# Mutating a minibinder against a DUF2914 domain

A glutamate on one strand of the target meets both a helix and the tail of a 92-residue minibinder, which forms hydrogen bonds with it. That target is a DUF2914 domain-containing protein from Geobacteraceae, and its binding site consists mostly of strands.

Target sequence: MAVTTKIVKGNPIDSVRRISSSSVKALFCFTRLSKDGEDEAAIKHVWYKNDHVVAEYDLPVKGTRWRTYSRKLIEKGANGDWRVEALDEDGNILKSVNFRIN

Starting binder sequence: GLEAVARDLEAASREQDRDSESMRIILVYSYIQGAFYQWLAARGLTPRQGKARYLREARAAFGRYVTDPELRRLVQAHFAFFARQGNLIGDQ

Predicted complex (target, then binder):
């Protein structure tokens, strides 16, 4: 799981730990998943700024191996400590990533 | 606005992931739901207050301004999926 400035051919090109808000218009959170069975499932990406939820994305998971990402626009006032959590359908945290926007 | 988001989605679909339908599906999900939070912020609404209105307005805008037939199908499928999802965590 990684926060990245760009997705190219289904893959993140970098892994952001700290970035200036003036450097980008958006950030992407990338997650690769495996599941049993072909039934459609879902995960949620929850974006936090300074421990407050600022966005939630419901992401379908299709097939037994799936790559998914959510896109967050980076606007004025984005400075802070950020975290994205990937949750399963039961609300369990599968993964998380922290980064800083200045 | 939603018109600009719909046009940006189509442009991004051509540029980033022309070779994979699964990547186009993911791009559609991220743009539609990303625009929801921008749309809420502009109106001072919580997700619970705005989701039904957003879905109506966004279906209309994306249906009008997305022209590629395959992308239109993916957009429609995602609106159906998004409408089925339960309450958002941030609105509890």
């Amino acid at each position: 799981m990684a926060v990245t400035t760009k997705i190219v051919k289904g893959n993140p090109i970098d892994s952001v730990r700290r970035i200036s808000s003036s450097s980008v218009k958006a950030l992407f959170c990338f997650t690769r998943l495996s599941k049993d069975g072909e039934d459609e499932a879902a995960i949620k990406h929850v974006w936090y700024k300074n421990d407050h939820v600022v966005a939630e994305y419901d992401l379908p998971v299709k097939g037994t191996r799936w790559r998914t990402y959510s896109r967050k626009l980076i606007e004025k006032g984005a400075n802070g400590d950020w975290r994205v959590e990937a949750l399963d359908e039961d609300g369990n945290i599968l993964k998380s990533v922290n980064f800083r926007i200045n | 606005g939603l018109e600009a988001v719909a046009r940006d989605l189509e442009a991004a679909s051509r540029e980033q992931d022309r070779d994979s339908e699964s990547m186009r599906i993911i791009l559609v999900y991220s743009y539609i739901q990303g625009a929801f939070y921008q749309w809420l912020a502009a109106r001072g609404l919580t997700p619970r207050q705005g989701k039904a209105r957003y879905l109506r307005e966004a279906r209309a805008a994306f249906g009008r301004y997305v022209t590629d037939p395959e992308l239109r199908r993916l957009v429609q499928a995602h609106f159906a999926f998004f409408a089925r999802q339960g309450n958002l965590i941030g609105d509890q």

The binder lays helix 2 across the strands, helix 4 beside target D58 and P60, and its tail loop against the glutamate, E56. All structures and changes in binding described here are computed, not measured. Each variant is made from the current lead and compared with it, and its mutations carry forward only if it takes over.

## L88F

What does an aromatic ring do in the binder's tail?

Prediction: L88F is favored by the calculation and becomes the current lead. Leucine only grazes target K44, E56 and D58, whereas phenylalanine rests against E56. The backbone of binder N87 also gains a hydrogen bond to target K44, suggesting that the ring helps seat the tail.

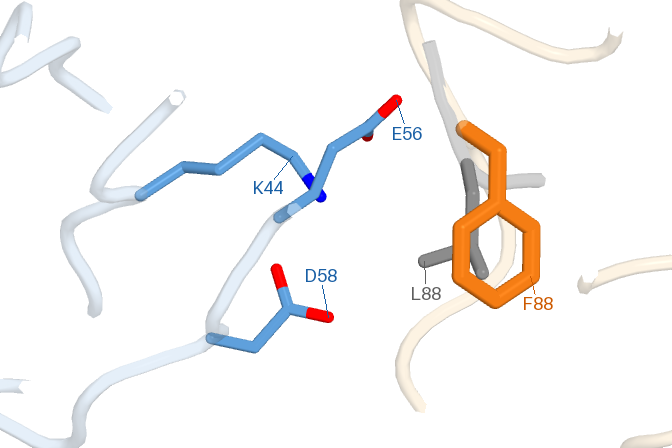
L88F beside target K44, E56 and D58, with the old side chain gray, the new one orange and target residues blue. In every panel, a dashed line is a polar contact in that particular model; the discussion ignores those that don't recur across predictions.

## F88M

How does methionine compare at the same position?

Prediction: F88M scores below the current lead. Close contact with target E56 fades to a light touch, perhaps because a flexible chain offers less surface than a flat ring.

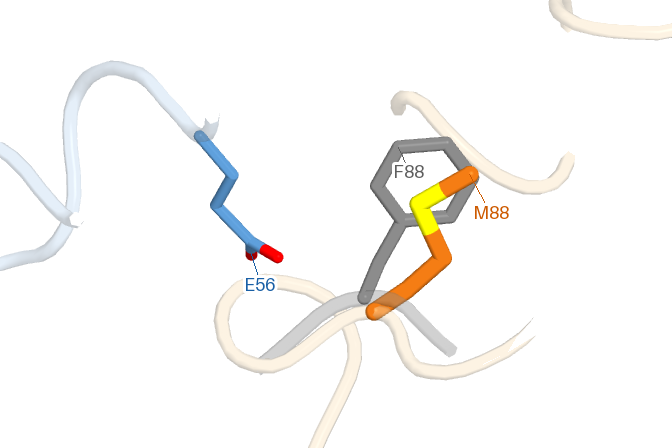
F88M beside target E56.

## F82M, N87Q and F88I

What happens when helix 4 and the tail change together?

Prediction: This variant is expected to be a much weaker binder. In the current lead, F82 skims target D58, N87 bonds to target K44, and F88 leans on target E56. The variant cannot be placed reliably, so its contacts cannot explain the drop.

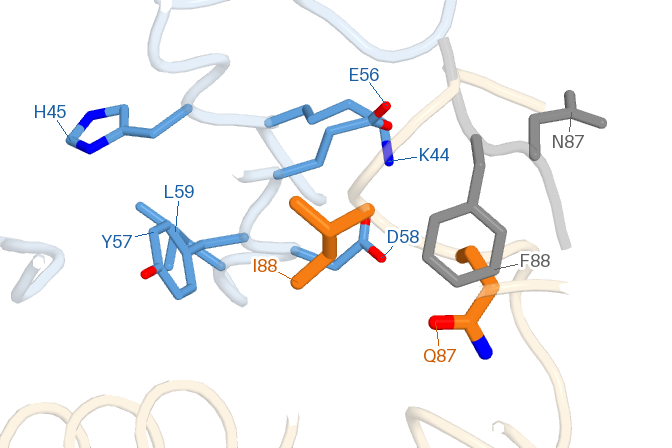
F88I and N87Q laid onto the earlier design's pose, near target K44, E56 and D58.

## M23L

Does a branched side chain matter early in helix 2?

Prediction: M23L is predicted to be harmless, with no gain. Leucine scarcely reaches target G10, where methionine nestles, and binder N87 loses its bond to target K44. Neither contact seems decisive.

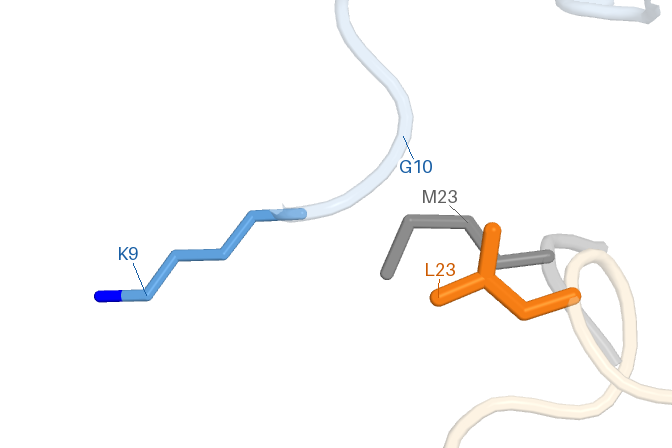
M23L beside target K9 and G10.

## I89F

How does the tail respond to a second phenylalanine?

Prediction: The predicted effect of I89F is negative. The ring keeps isoleucine's backbone hydrogen bond to target E56 and its contacts with E56 and L87, while adding target K44 and V46. These contacts alone do not explain the decline.

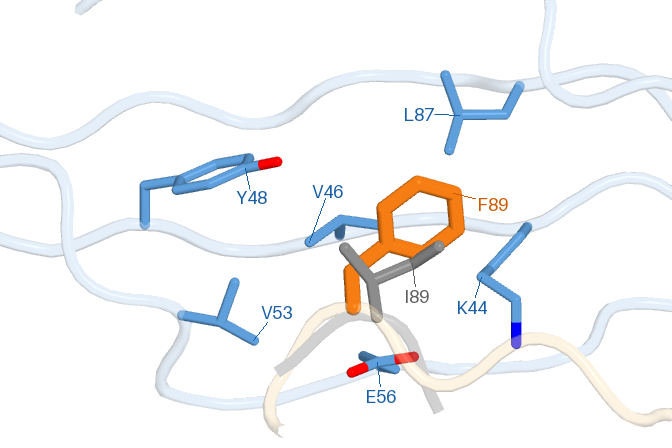
I89F among target K44, V46, E56 and L87.

## I26S

What if a small polar residue replaces isoleucine in helix 2?

Prediction: I26S scores far above the current lead and replaces it. Isoleucine lies against target T68 and Y69; serine stays against Y69 and hydrogen-bonds to its backbone and to T68. Binder S22, M23 and I25 gain contacts, although Y29 loses some. A smaller side chain plausibly lets the helix settle closer.

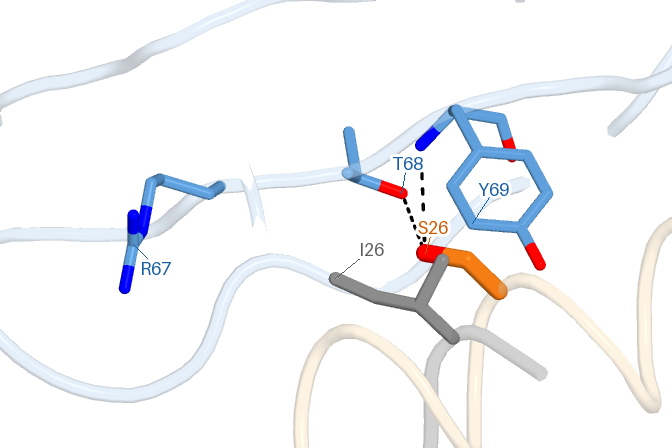
I26S beside target R67, T68 and Y69.

## E21Q, Q33F and F88Y

What comes of pairing two helix 2 mutations with a tyrosine in the tail?

Prediction: The calculation disfavors the combination. Binder Q21 meets target W66 more fully than glutamate does, and Y88 retains contact with target E56. Binder F33 still touches target Y57 and D58 but cannot form glutamine's hydrogen bond to the D58 backbone, a possible cause that this variant does not isolate.

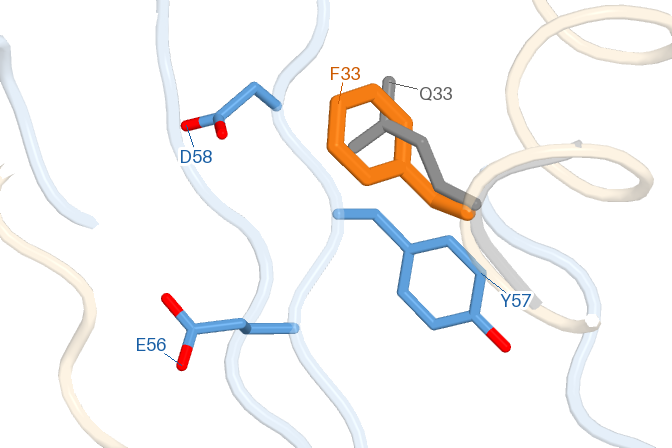
Q33F beside target E56, Y57 and D58.

## Q33N

Does the length of this helix 2 amide matter?

Prediction: Q33N is predicted to be very harmful. Asparagine keeps contact with target Y57 but loses D58, including the hydrogen bond to its backbone. With one carbon fewer, the same amide apparently falls short.

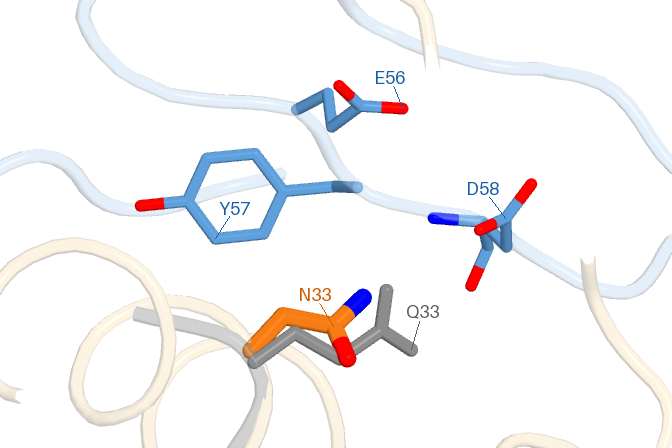
Q33N beside target E56, Y57 and D58.

## F81I, F88G and G90A

What follows from removing rings in helix 4 and the tail while adding a methyl group at position 90?

Prediction: The predicted effect is strongly negative. Binder I81 gives up phenylalanine's seat on target A42, D58, L59 and P60. Binder G88 leaves target E56, and A90 loses glycine's backbone hydrogen bond to it. Any of these losses could contribute.

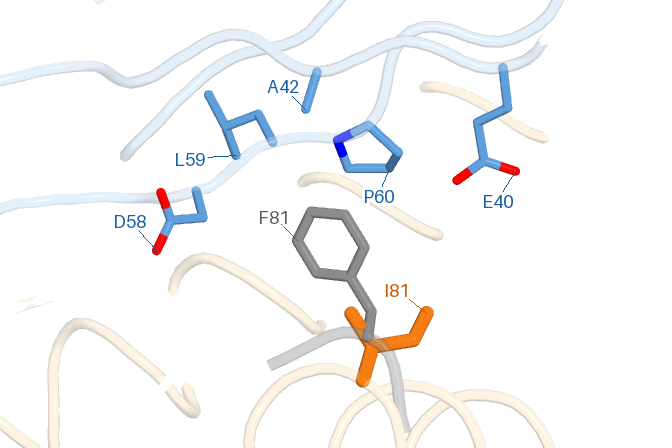
F81I near target A42, D58, L59 and P60.

## S26Y

How does a hydroxyl on a large ring compare with serine's in helix 2?

Prediction: S26Y scores far below the current lead. Tyrosine touches target L59, T68 and Y69, trading serine's hydrogen bonds for others to the backbone of target P60 and R67. Binder S22 and I25 lose contacts, suggesting that the ring wedges this stretch of helix away.

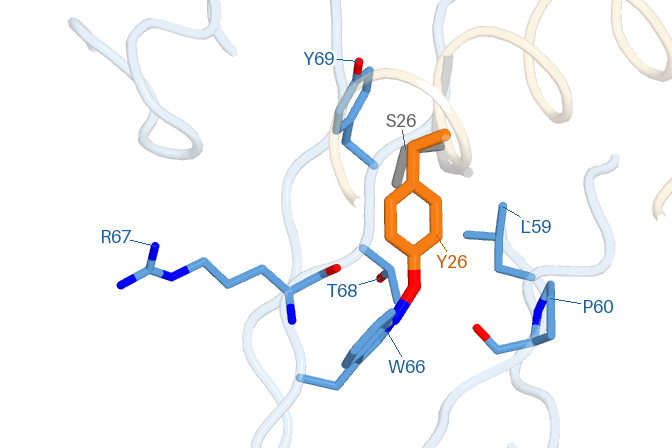
S26Y among target L59, P60, R67, T68 and Y69.

## R84H

What does histidine do in place of this helix 4 arginine?

Prediction: R84H leaves predicted binding about the same. The salt bridge to target E40 disappears, while binder Y31 gains a hydrogen bond to target R71. The bridge may be worth little, as is common on protein surfaces.

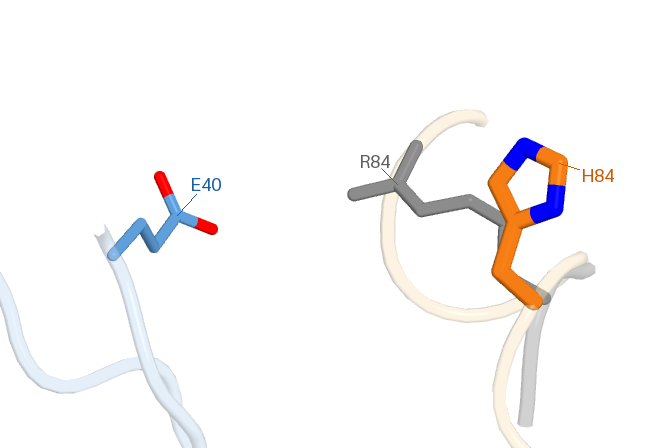
R84H near target E40.

## M23D, Y31D and G34Y

How does helix 2 fare with two new acids and a ring in place of glycine?

Prediction: This set is heavily disfavored by the calculation. Binder D23 swaps methionine's contacts with target G10, R67 and Y69 for a hydrogen bond to the G10 backbone. Binder D31 pairs with target R71 by charge rather than ring contact, and Y34 reaches target L73 and E75, which glycine does not. However, binder L27 and S30 lose hydrogen bonds, so the helix may sit less well.

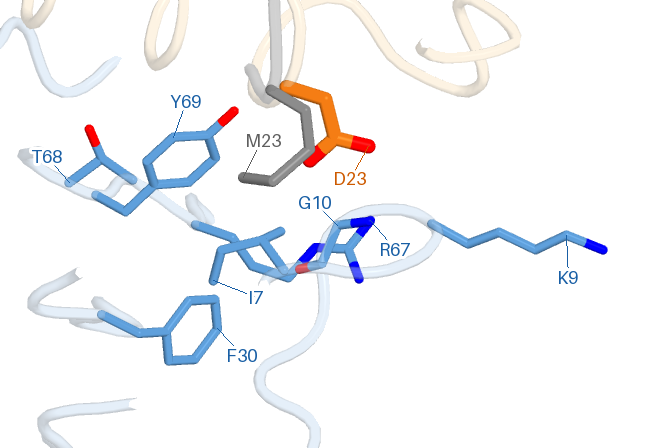
M23D near target G10, R67 and Y69.

## Y31E

What does an acid at position 31 do alone?

Prediction: Y31E scores level with the current lead. A salt bridge to target R71 replaces the ring's contact there, while binder S30 loses contacts with target Y69 and R71. Gains and losses may cancel.

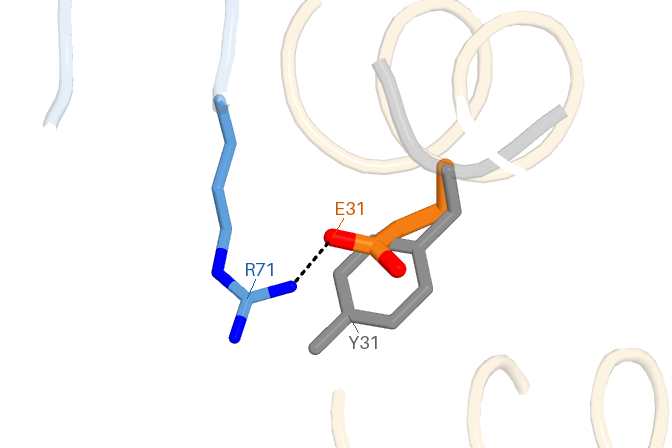
Y31E beside target R71.

## R18D, Y29A and Y37W

What happens when a loop charge reverses and two helix 2 tyrosines are replaced?

Prediction: Together these mutations are predicted to be helpful, and the variant becomes the current lead. Unlike arginine, binder D18 settles against target K9 and G10, and its neighbors Q16 and D17 gain hydrogen bonds. Binder A29 gives up tyrosine's contact with target P60, while W37 covers target V53 through E56 much as tyrosine does. The newly engaged loop may help, but no mutation can take sole credit.

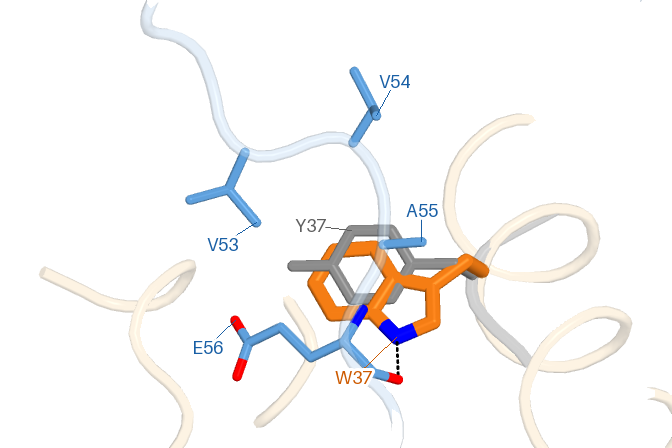
Y37W beside target V53, V54, A55 and E56.

## S22Q

Does a longer polar side chain matter near the start of helix 2?

Prediction: The predicted effect of S22Q is neutral. Like serine, glutamine touches target W66 and bonds to the backbone of target R67. Its extra contact with R67 appears to add little.

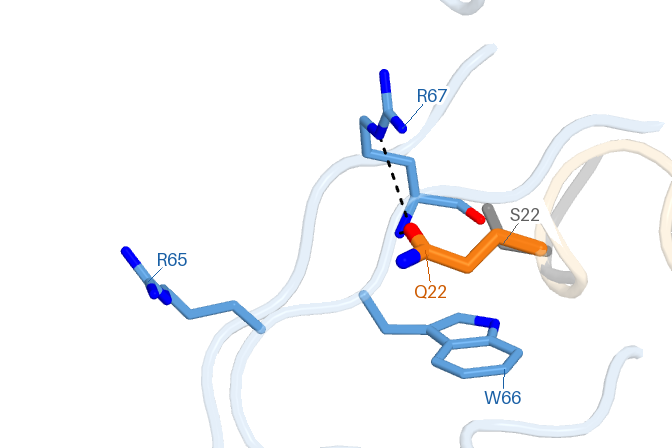
S22Q beside target W66 and R67.

## S22E, H78F and Q85S

What about an acid there, alongside mutations in helix 4 and the tail?

Prediction: This variant is expected to bind about as well as the current lead. Binder E22 keeps serine's contacts and adds a salt bridge to target R67. Position 78 still just brushes target D58 and P60, and position 85 stays against D58. The new charge pair brings no evident net benefit.

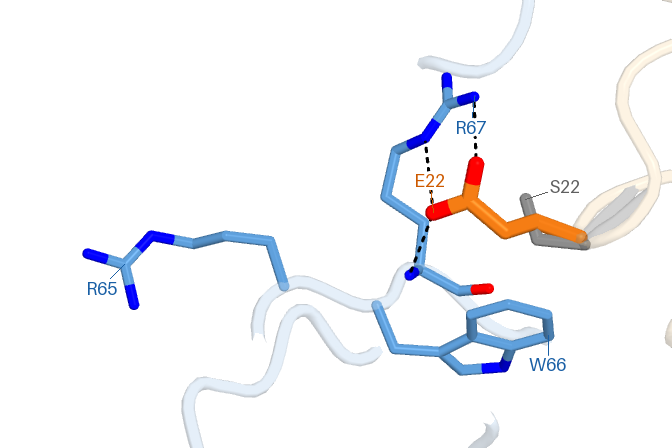
S22E beside target R65, W66 and R67.

## S26A, W39Y and F81E

How do two smaller side chains in helix 2 combine with an acid in helix 4?

Prediction: The combination is predicted to be harmless. Binder A26 fits against target T68 and Y69 without serine's hydrogen bonds, hinting that small size matters most there. Position 39 stays off the interface. Binder E81 loses the ring's contacts and approaches the like charge of target E40; the contacts do not explain why this is tolerated.

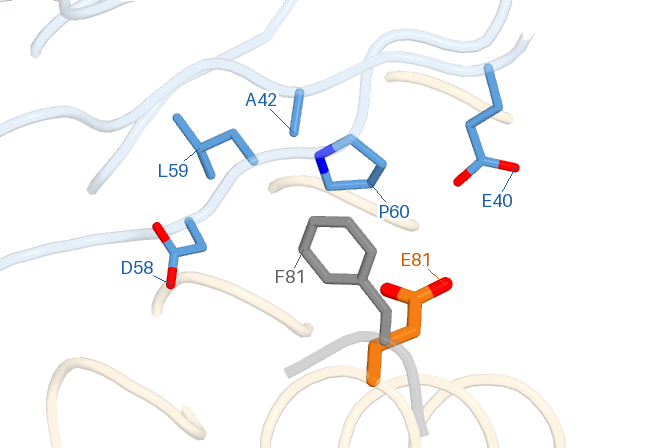
F81E near target E40, A42, D58 and P60.

## R84G

What if position 84 in helix 4 has no side chain?

Prediction: R84G is neither favored nor disfavored by the calculation. The salt bridge to target E40 goes, as does binder Q16's hydrogen bond to target Y69. As with histidine, the bridge looks dispensable.

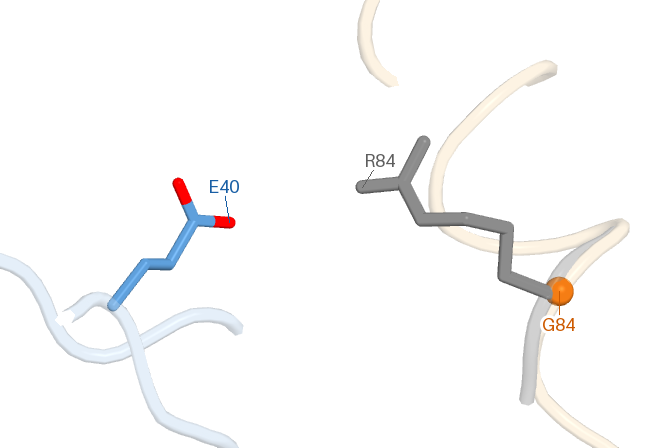
R84G near target E40.

## S22P, R84L and N87V

How do nonpolar replacements fare across helix 2, helix 4 and the tail?

Prediction: The variant scores about even with the current lead. Binder P22 stays against target W66 but drops the bond to R67, and L84 forgoes the bridge to target E40. Binder V87 keeps the hydrogen bond to target K44, which uses the binder's backbone. Proline may be tolerated because it sits near the start of its helix.

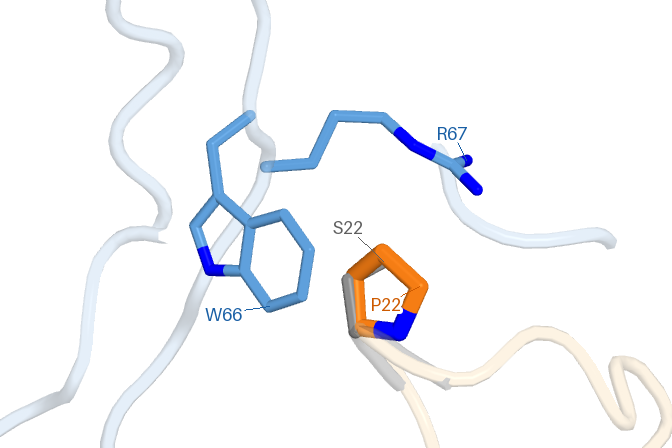
S22P beside target W66 and R67.

## What this target wants from a binder

The best design overall carries R18D, I26S, Y29A, Y37W and L88F. It is expected to be a much stronger binder than the start, and its interface is modelled with confidence.

Final binder sequence: GLEAVARDLEAASREQDDDSESMRISLVASYIQGAFWQWLAARGLTPRQGKARYLREARAAFGRYVTDPELRRLVQAHFAFFARQGNFIGDQ

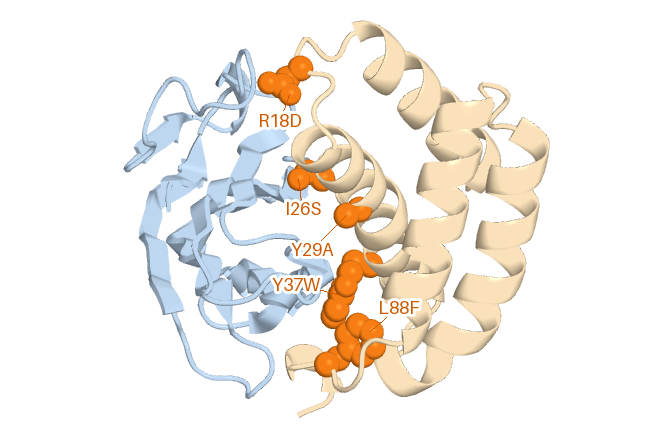
The final complex, with the target pale blue, the binder pale orange and side chains that differ from the start as orange spheres.

In helix 2, the predictions favor a small residue at position 26, facing target T68 and Y69, and a glutamine at 33, long enough to reach the backbone of target D58. In the tail, they favor phenylalanine at 88, isoleucine over phenylalanine at 89, and an arrangement that keeps the backbones of 89 and 90 bonded to target E56. Aspartate at 18, alanine at 29 and tryptophan at 37 are favored as a group.

Binder positions 22 and 84 accept varied chemistry, and added salt bridges bring no clear predicted gain. The calculation disfavors bulk at 26, a shorter amide at 33 and removal of the ring at 88. It also cautions against new side-chain contacts that come at the expense of neighboring hydrogen bonds to the target's strands.